# Mutations in an antibody Fv directed at sigma-70

The target was RNA polymerase factor sigma-70 from Bacilli.

Target sequence: MKCNAKNFIRRLQNQKEDALEYVIEHYSGFVHAIAFKVLADISKDAVEDCVNDVFLAVWQNAQHFKGEPIDFKKWMGMLTKYKAIDVFRKLEKQQAREHNDKELAQKPDLGDVQEELVKKEQRNELLLAISHLESIDRDIFMMKYYLHLSTMEIAEALHLSKAAVENRLYRGKKKLAKTVQLKEALT

Starting Fv, numbered sequentially along each chain: VH: QVQLKESGPGLVAPSQSLSITCTVSGFSLSSYNVHWVRQPPGKGLEWLGIIEVFGFTTYDSALMSRLSISKDNSKSQVFLKMNSLQSTDTAMYYCASSDDSSEYSMDYWGQGTLVTVSA VL: DVLMTQTPLSLPVSLGDQASISCRSSQILSQRLLDLLFEWYLQKPGQSPKLLIYKLSDRASGVPDRFSGSGSGTDFTLKISGVEAEDLGVYYCFQLIKKPATFGGGTQLEIK

This is the structural model for those sequences.
Amino acid sequence: MKCNAKNFIRRLQNQKEDALEYVIEHYSGFVHAIAFKVLADISKDAVEDCVNDVFLAVWQNAQHFKGEPIDFKKWMGMLTKYKAIDVFRKLEKQQAREHNDKELAQKPDLGDVQEELVKKEQRNELLLAISHLESIDRDIFMMKYYLHLSTMEIAEALHLSKAAVENRLYRGKKKLAKTVQLKEALT
Amino acid sequence: QVQLKESGPGLVAPSQSLSITCTVSGFSLSSYNVHWVRQPPGKGLEWLGIIEVFGFTTYDSALMSRLSISKDNSKSQVFLKMNSLQSTDTAMYYCASSDDSSEYSMDYWGQGTLVTVSA
Amino acid sequence: DVLMTQTPLSLPVSLGDQASISCRSSQILSQRLLDLLFEWYLQKPGQSPKLLIYKLSDRASGVPDRFSGSGSGTDFTLKISGVEAEDLGVYYCFQLIKKPATFGGGTQLEIK
Repeated sequence: MKCNAKNFIRRLQNQKEDALEYVIEHYSGFVHAIAFKVLADISKDAVEDCVNDVFLAVWQNAQHFKGEPIDFKKWMGMLTKYKAIDVFRKLEKQQAREHNDKELAQKPDLGDVQEELVKKEQRNELLLAISHLESIDRDIFMMKYYLHLSTMEIAEALHLSKAAVENRLYRGKKKLAKTVQLKEALT
Repeated sequence: QVQLKESGPGLVAPSQSLSITCTVSGFSLSSYNVHWVRQPPGKGLEWLGIIEVFGFTTYDSALMSRLSISKDNSKSQVFLKMNSLQSTDTAMYYCASSDDSSEYSMDYWGQGTLVTVSA
Repeated sequence: DVLMTQTPLSLPVSLGDQASISCRSSQILSQRLLDLLFEWYLQKPGQSPKLLIYKLSDRASGVPDRFSGSGSGTDFTLKISGVEAEDLGVYYCFQLIKKPATFGGGTQLEIK
């Protein structure tokens, strides 16, 4: 049976390779666009790795998907957003180390390198402040303000109640208020 | 440093239910998958199931009707529940997590907790 | 479900020898579009299992290069060049290519 728009989800759930090929062919642009939005400012190379990780997760979890083809695209979008946030978190720890190493090694000639690093930090000031939150609060804020998920969508993605998500958003906003121009970024 | 620790009841009567808690530290359950594995005394490893970062679960086919895995990301805890225990459920029970190298490998293991099913 | 059959069940070796452990799957385990989720674990006496090989042939952190994994289709092999005393224990193959995930029955490596 050939894989097509009507049967690819069912075939994927039955672990058929041609369904994975169909999904990669028809959704890689969508997945890439989401990963790029989150990761491109930190590392363009990480975008491709994130895309590959999303398709592995789709392959492993397709049997849990319920719904119509339009719901599948939303489901993939959620997986991609979450994976991209995870990769961003890891890269920020790595870039903090590289920044310190380069700063020490390049102190006599700090002009262009130091100015570029300061501009990156200023450009990503909200992301940096969010990265210092506890892991789950960081994920909630990234999903809410960078990926524009609803509190219900965030609750589903993180297996929390909607009330728990709202509570963490409220408290997290208070923690961020002193370090960032929060009203403009979060309104 | 990544650590996992299982906490279970030790001794359980037949037909009762088993509950084991895996408490993790050094990483977030929102980033890494967790497996449950058991080992009957003197026997090999038996995979029980996995809970993935979004909370999706897959179980061993023979056990799925009486096995449940859940988690609470905010408490850093993963839970294993098994109903209708029999003496053949006597085993060392492990939780194990992936790392950054592979999302589905079992890179870090707890020390295990022995569960004995006996009258 | 995929049945994983390991041979031999017990493998006595002398220190310095090459050891070879076979794992055969009841179904073809091939996935060319994604990383192959096939792994090897070592359980030393009284310890929890430890990951040796993941993605068919990649060594886990801290695993010496005397360990190598290979295979395709239904036939998979772990090789140990120059067995050392610290290599003693039970070796398990593991797959998560076709759900549910399954372990092999184990191969006990022992010194003659």

All structures and binding effects described here were computed, and none was tested experimentally.

## Heavy F56W

The heavy F56W mutant was predicted to bind more tightly than the starting design. In CDR-H2, Phe56 had rested against target His64 alone, whereas Trp56 also reached Asn61, Trp75 and Leu79. The larger ring probably covered this partly hydrophobic patch more fully. The mutant became the current lead.

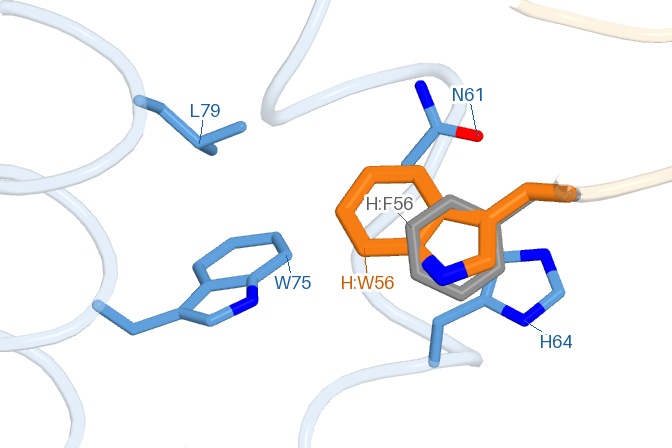
Heavy F56W beside target Asn61, His64, Trp75 and Leu79, with the old side chain gray, the new one orange and target residues blue. In every panel, a dashed line is a polar contact in that particular model; the text follows the consensus of the predictions, so the two can differ.

## Light K98Y

Predicted affinity after light K98Y was essentially unchanged. In CDR-L3, Lys98 had formed a salt bridge with target Glu17. Tyr98 hydrogen-bonded to that residue and packed against Gln15 and Trp59, apparently an even exchange. The current lead was retained.

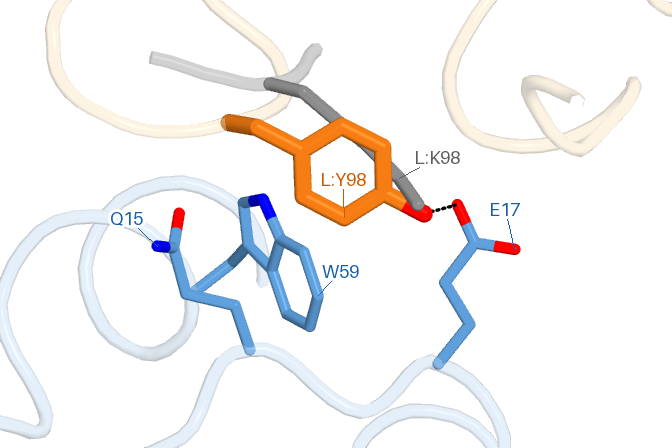
Light K98Y with target Gln15, Glu17 and Trp59.

## Light R32Y

Following light R32Y, the modeled complex showed severely impaired binding. In CDR-L1, Arg32 had lain against target Ile24 and formed a salt bridge with Glu21. Tyrosine could not supply that charge, but the mutant had no reliable pose, leaving the cause uncertain. It was discarded.

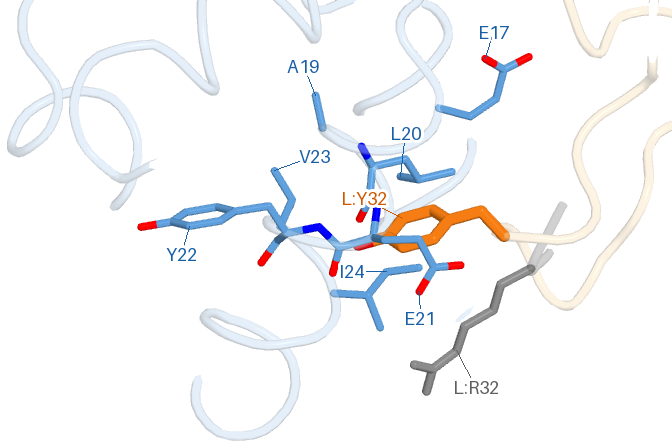
Light R32Y overlaid on the earlier pose, near target Glu17, Leu20, Glu21 and Ile24.

## Heavy E52Q

The heavy E52Q mutant's affinity was estimated to exceed that of the current lead. Both side chains at this CDR-H2 position hydrogen-bonded to target Asn61, so no new bond explained the gain. A neutral amide may have been less costly to shield from water than a carboxylate. The mutation was carried forward.

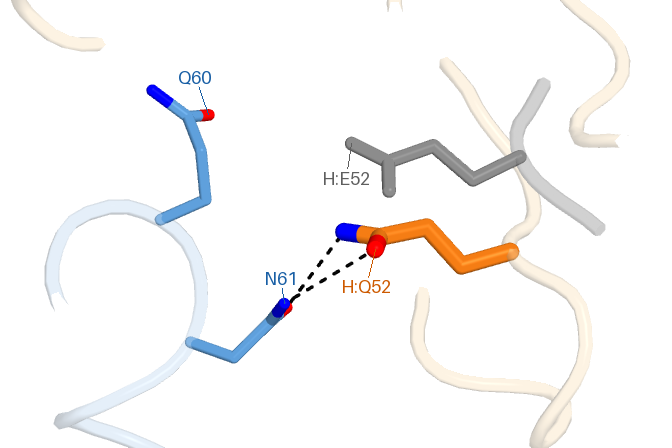
Heavy E52Q with target Gln60 and Asn61.

## Light Q31D

Computed affinity after light Q31D was sharply reduced. Gln31 of CDR-L1 had packed against target Glu17, and aspartate would have brought a like charge close to it. Repulsion was plausible, although no dependable pose emerged to support it. Glutamine was kept.

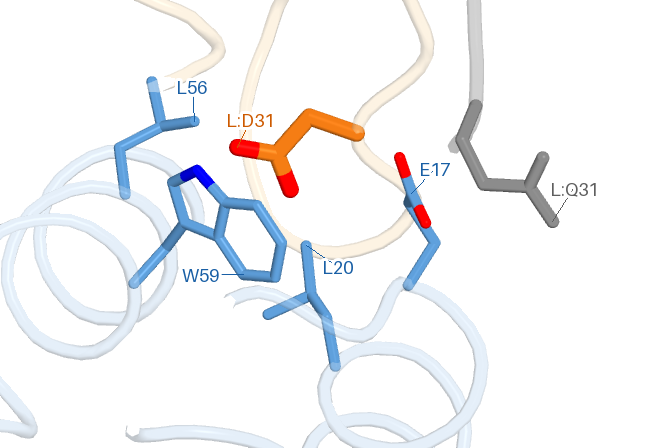
Light Q31D overlaid on the earlier pose, near target Glu17, Leu20, Leu56 and Trp59.

## Heavy D99E + light I97M

Following heavy D99E + light I97M, the complex showed improved binding in the model. In CDR-H3, Asp99 had made no persistent contact, but the longer Glu99 formed a salt bridge with target Lys93 and a backbone hydrogen bond with Lys90. In CDR-L3, Met97 preserved isoleucine's backbone bond to target Trp59.

The pose shifted, bringing light Leu29 and Ser30 onto target Glu17 while breaking the salt bridges of heavy Asp100, light Arg32 and light Lys98. Neither mutation could be credited separately, and both entered the current lead.

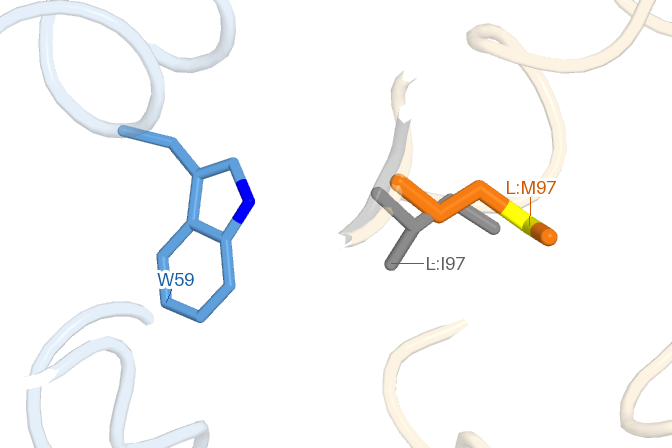
Light I97M with target Trp59.

## Heavy Y104V + light K98Y

The heavy Y104V + light K98Y mutant's estimated affinity fell far below that of the current lead. Tyr104 of CDR-H3 had packed against target Ala57 and Gln60 and hydrogen-bonded to Asn61, whereas valine only grazed Gln60. Light Tyr98 contacted target Gln15 and Trp59 but lost lysine's bond to the Gln15 backbone, and the pose moved.

Because K98Y had been neutral in an earlier lead, losing the heavy-chain tyrosine was the likelier cause. Neither mutation was kept.

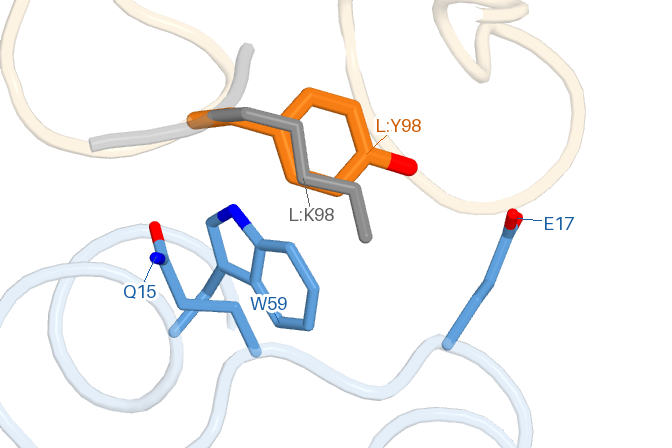
Light K98Y with target Gln15, Glu17 and Trp59.

## Light L36Q

Expected affinity after light L36Q remained about the same. Leu36 of CDR-L1 had packed against target Leu56, while glutamine only brushed Asn52 and Leu56. This hydrophobic contact apparently contributed little, and the current lead stood.

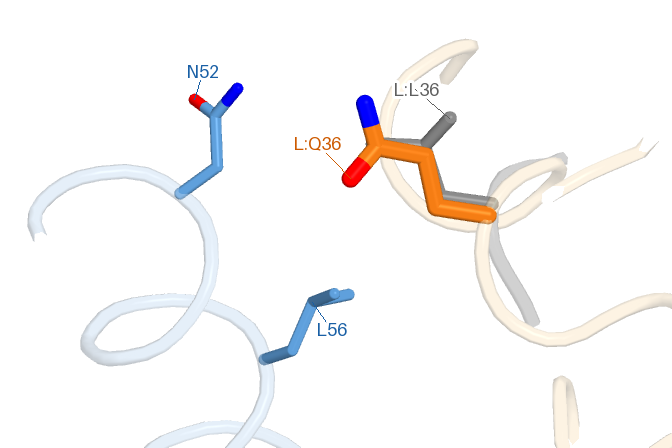
Light L36Q with target Asn52 and Leu56.

## Light L37W

Following light L37W, predicted binding was greatly weakened. Leu37 of CDR-L1 had contacted target Leu56 and Gln60, but tryptophan kept only Leu56. Heavy Tyr104 also lost its packing against target Gln60, and light Leu29 and Ser30 lost contacts with Glu17. The bulky ring probably disturbed its neighbors' fit, and it was rejected.

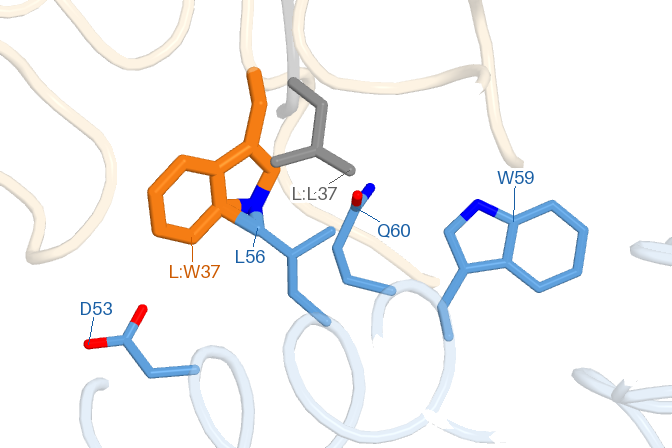
Light L37W with target Asp53, Leu56, Trp59 and Gln60.

## Light L34E

The light L34E mutant was estimated to bind far more weakly than the current lead. Leu34 of CDR-L1 had nestled against target Glu17, Leu20 and Trp59. A carboxylate would probably be ill-suited to these hydrophobic side chains and the neighboring acid, though the mutant's pose could not be established. Leucine stayed.

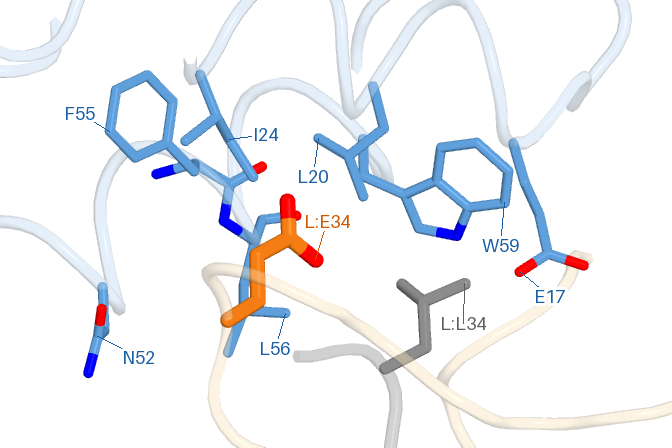
Light L34E overlaid on the earlier pose, near target Glu17, Leu20, Phe55 and Trp59.

## Heavy V53A

Modeled affinity after heavy V53A was reduced. Val53 of CDR-H2 had only lightly touched target Ser135 and Arg138, while alanine packed against Tyr82. These contacts did not explain the loss, though valine may have helped shape the loop. The mutation was dropped.

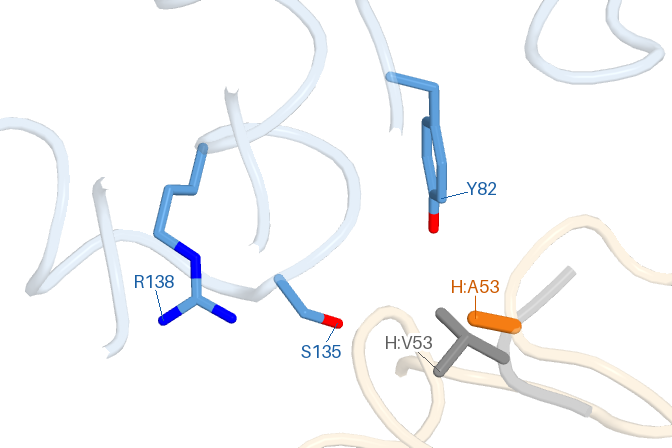
Heavy V53A with target Tyr82, Ser135 and Arg138.

## Heavy W56F + light K99N

Following heavy W56F + light K99N, computed binding was impaired. Heavy Phe56 retained target Asn61 and His64 but no longer reached Trp75 or Leu79. In CDR-L3, Asn99 kept lysine's interactions with target Gln15 and Gln60 but lost its hydrogen bond to the Trp59 backbone. The pose also shifted.

The decline agreed with tryptophan's earlier advantage, although K99N may have contributed. Both mutations were set aside.

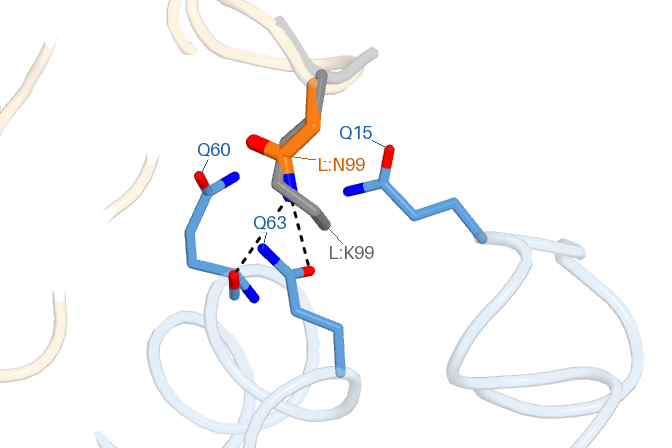
Light K99N with target Gln15, Gln60 and Gln63.

## Heavy V53S + light L29F

The heavy V53S + light L29F mutant's predicted affinity was lower than that of the current lead. Heavy Ser53 traded valine's faint contacts for a marginal one with target Asp86. In CDR-L1, Phe29 scarcely met target Glu17, against which leucine had packed. The pose changed, and heavy Glu99 and Tyr104 lost hydrogen bonds.

As with V53A, a smaller residue at heavy position 53 accompanied a decline, but its share was not isolated. Neither mutation was adopted.

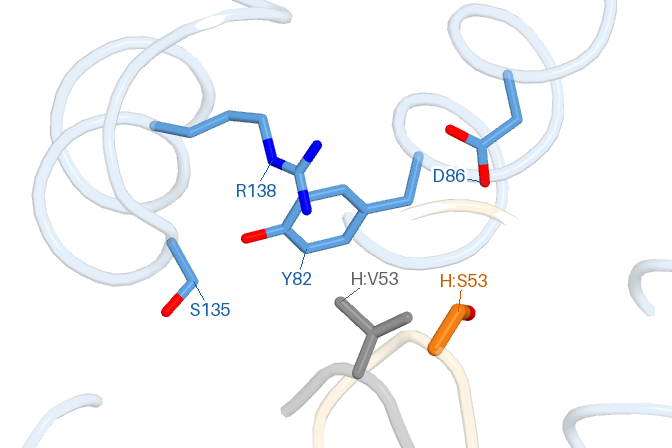
Heavy V53S with target Tyr82, Asp86, Ser135 and Arg138.

## Heavy S30D

Estimated affinity after heavy S30D was reduced. The backbone of Ser30 in CDR-H1 had hydrogen-bonded to target Arg138, whereas Asp30 made no lasting contact. The pose shifted, and light Leu29 and Ser30 lost contacts with target Glu17. A nearby arginine was evidently not enough to make an acid useful, and serine was retained.

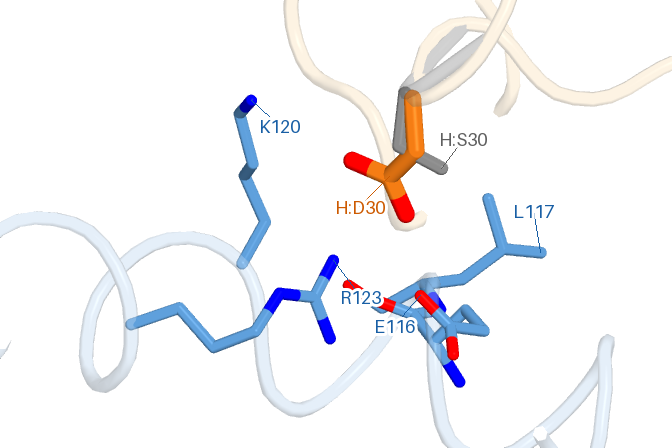
Heavy S30D with target Glu116, Leu117, Lys120 and Arg123.

## The resulting design

The best design combined heavy E52Q + F56W + D99E with light I97M. It had a confidently modeled interface and was predicted to bind far better than the starting Fv.

Final sequence: VH: QVQLKESGPGLVAPSQSLSITCTVSGFSLSSYNVHWVRQPPGKGLEWLGIIQVFGWTTYDSALMSRLSISKDNSKSQVFLKMNSLQSTDTAMYYCASSEDSSEYSMDYWGQGTLVTVSA VL: DVLMTQTPLSLPVSLGDQASISCRSSQILSQRLLDLLFEWYLQKPGQSPKLLIYKLSDRASGVPDRFSGSGSGTDFTLKISGVEAEDLGVYYCFQLMKKPATFGGGTQLEIK

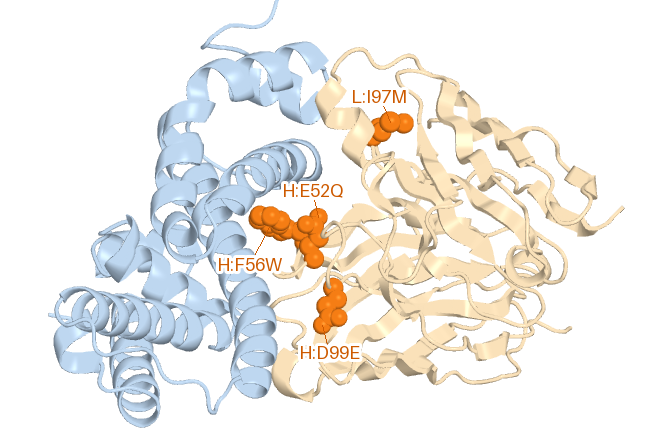
The final complex, with the target pale blue, the Fv pale orange and the mutated side chains as orange spheres.

## What the predictions favored

On the heavy chain, the predictions favored a large aromatic residue at position 56, against target His64, Trp75 and Leu79, and a neutral amide at 52, facing Asn61. Tyr104 appeared important beside target Ala57, Gln60 and Asn61. Heavy Glu99, paired with target Lys93, was supported only together with light Met97.

On the light chain, they favored leucines at 34 and 37 against the surface formed by target Leu20, Leu56 and Trp59, along with glutamine at 31 and arginine at 32. Light positions 36 and 98 tolerated glutamine and tyrosine, respectively, without predicted gain.

The models argued against acids at light 31 and 34, near target Glu17, and at heavy 30. They also disfavored bulky rings at light 32 and 37, and smaller side chains at heavy 53 and probably heavy 104.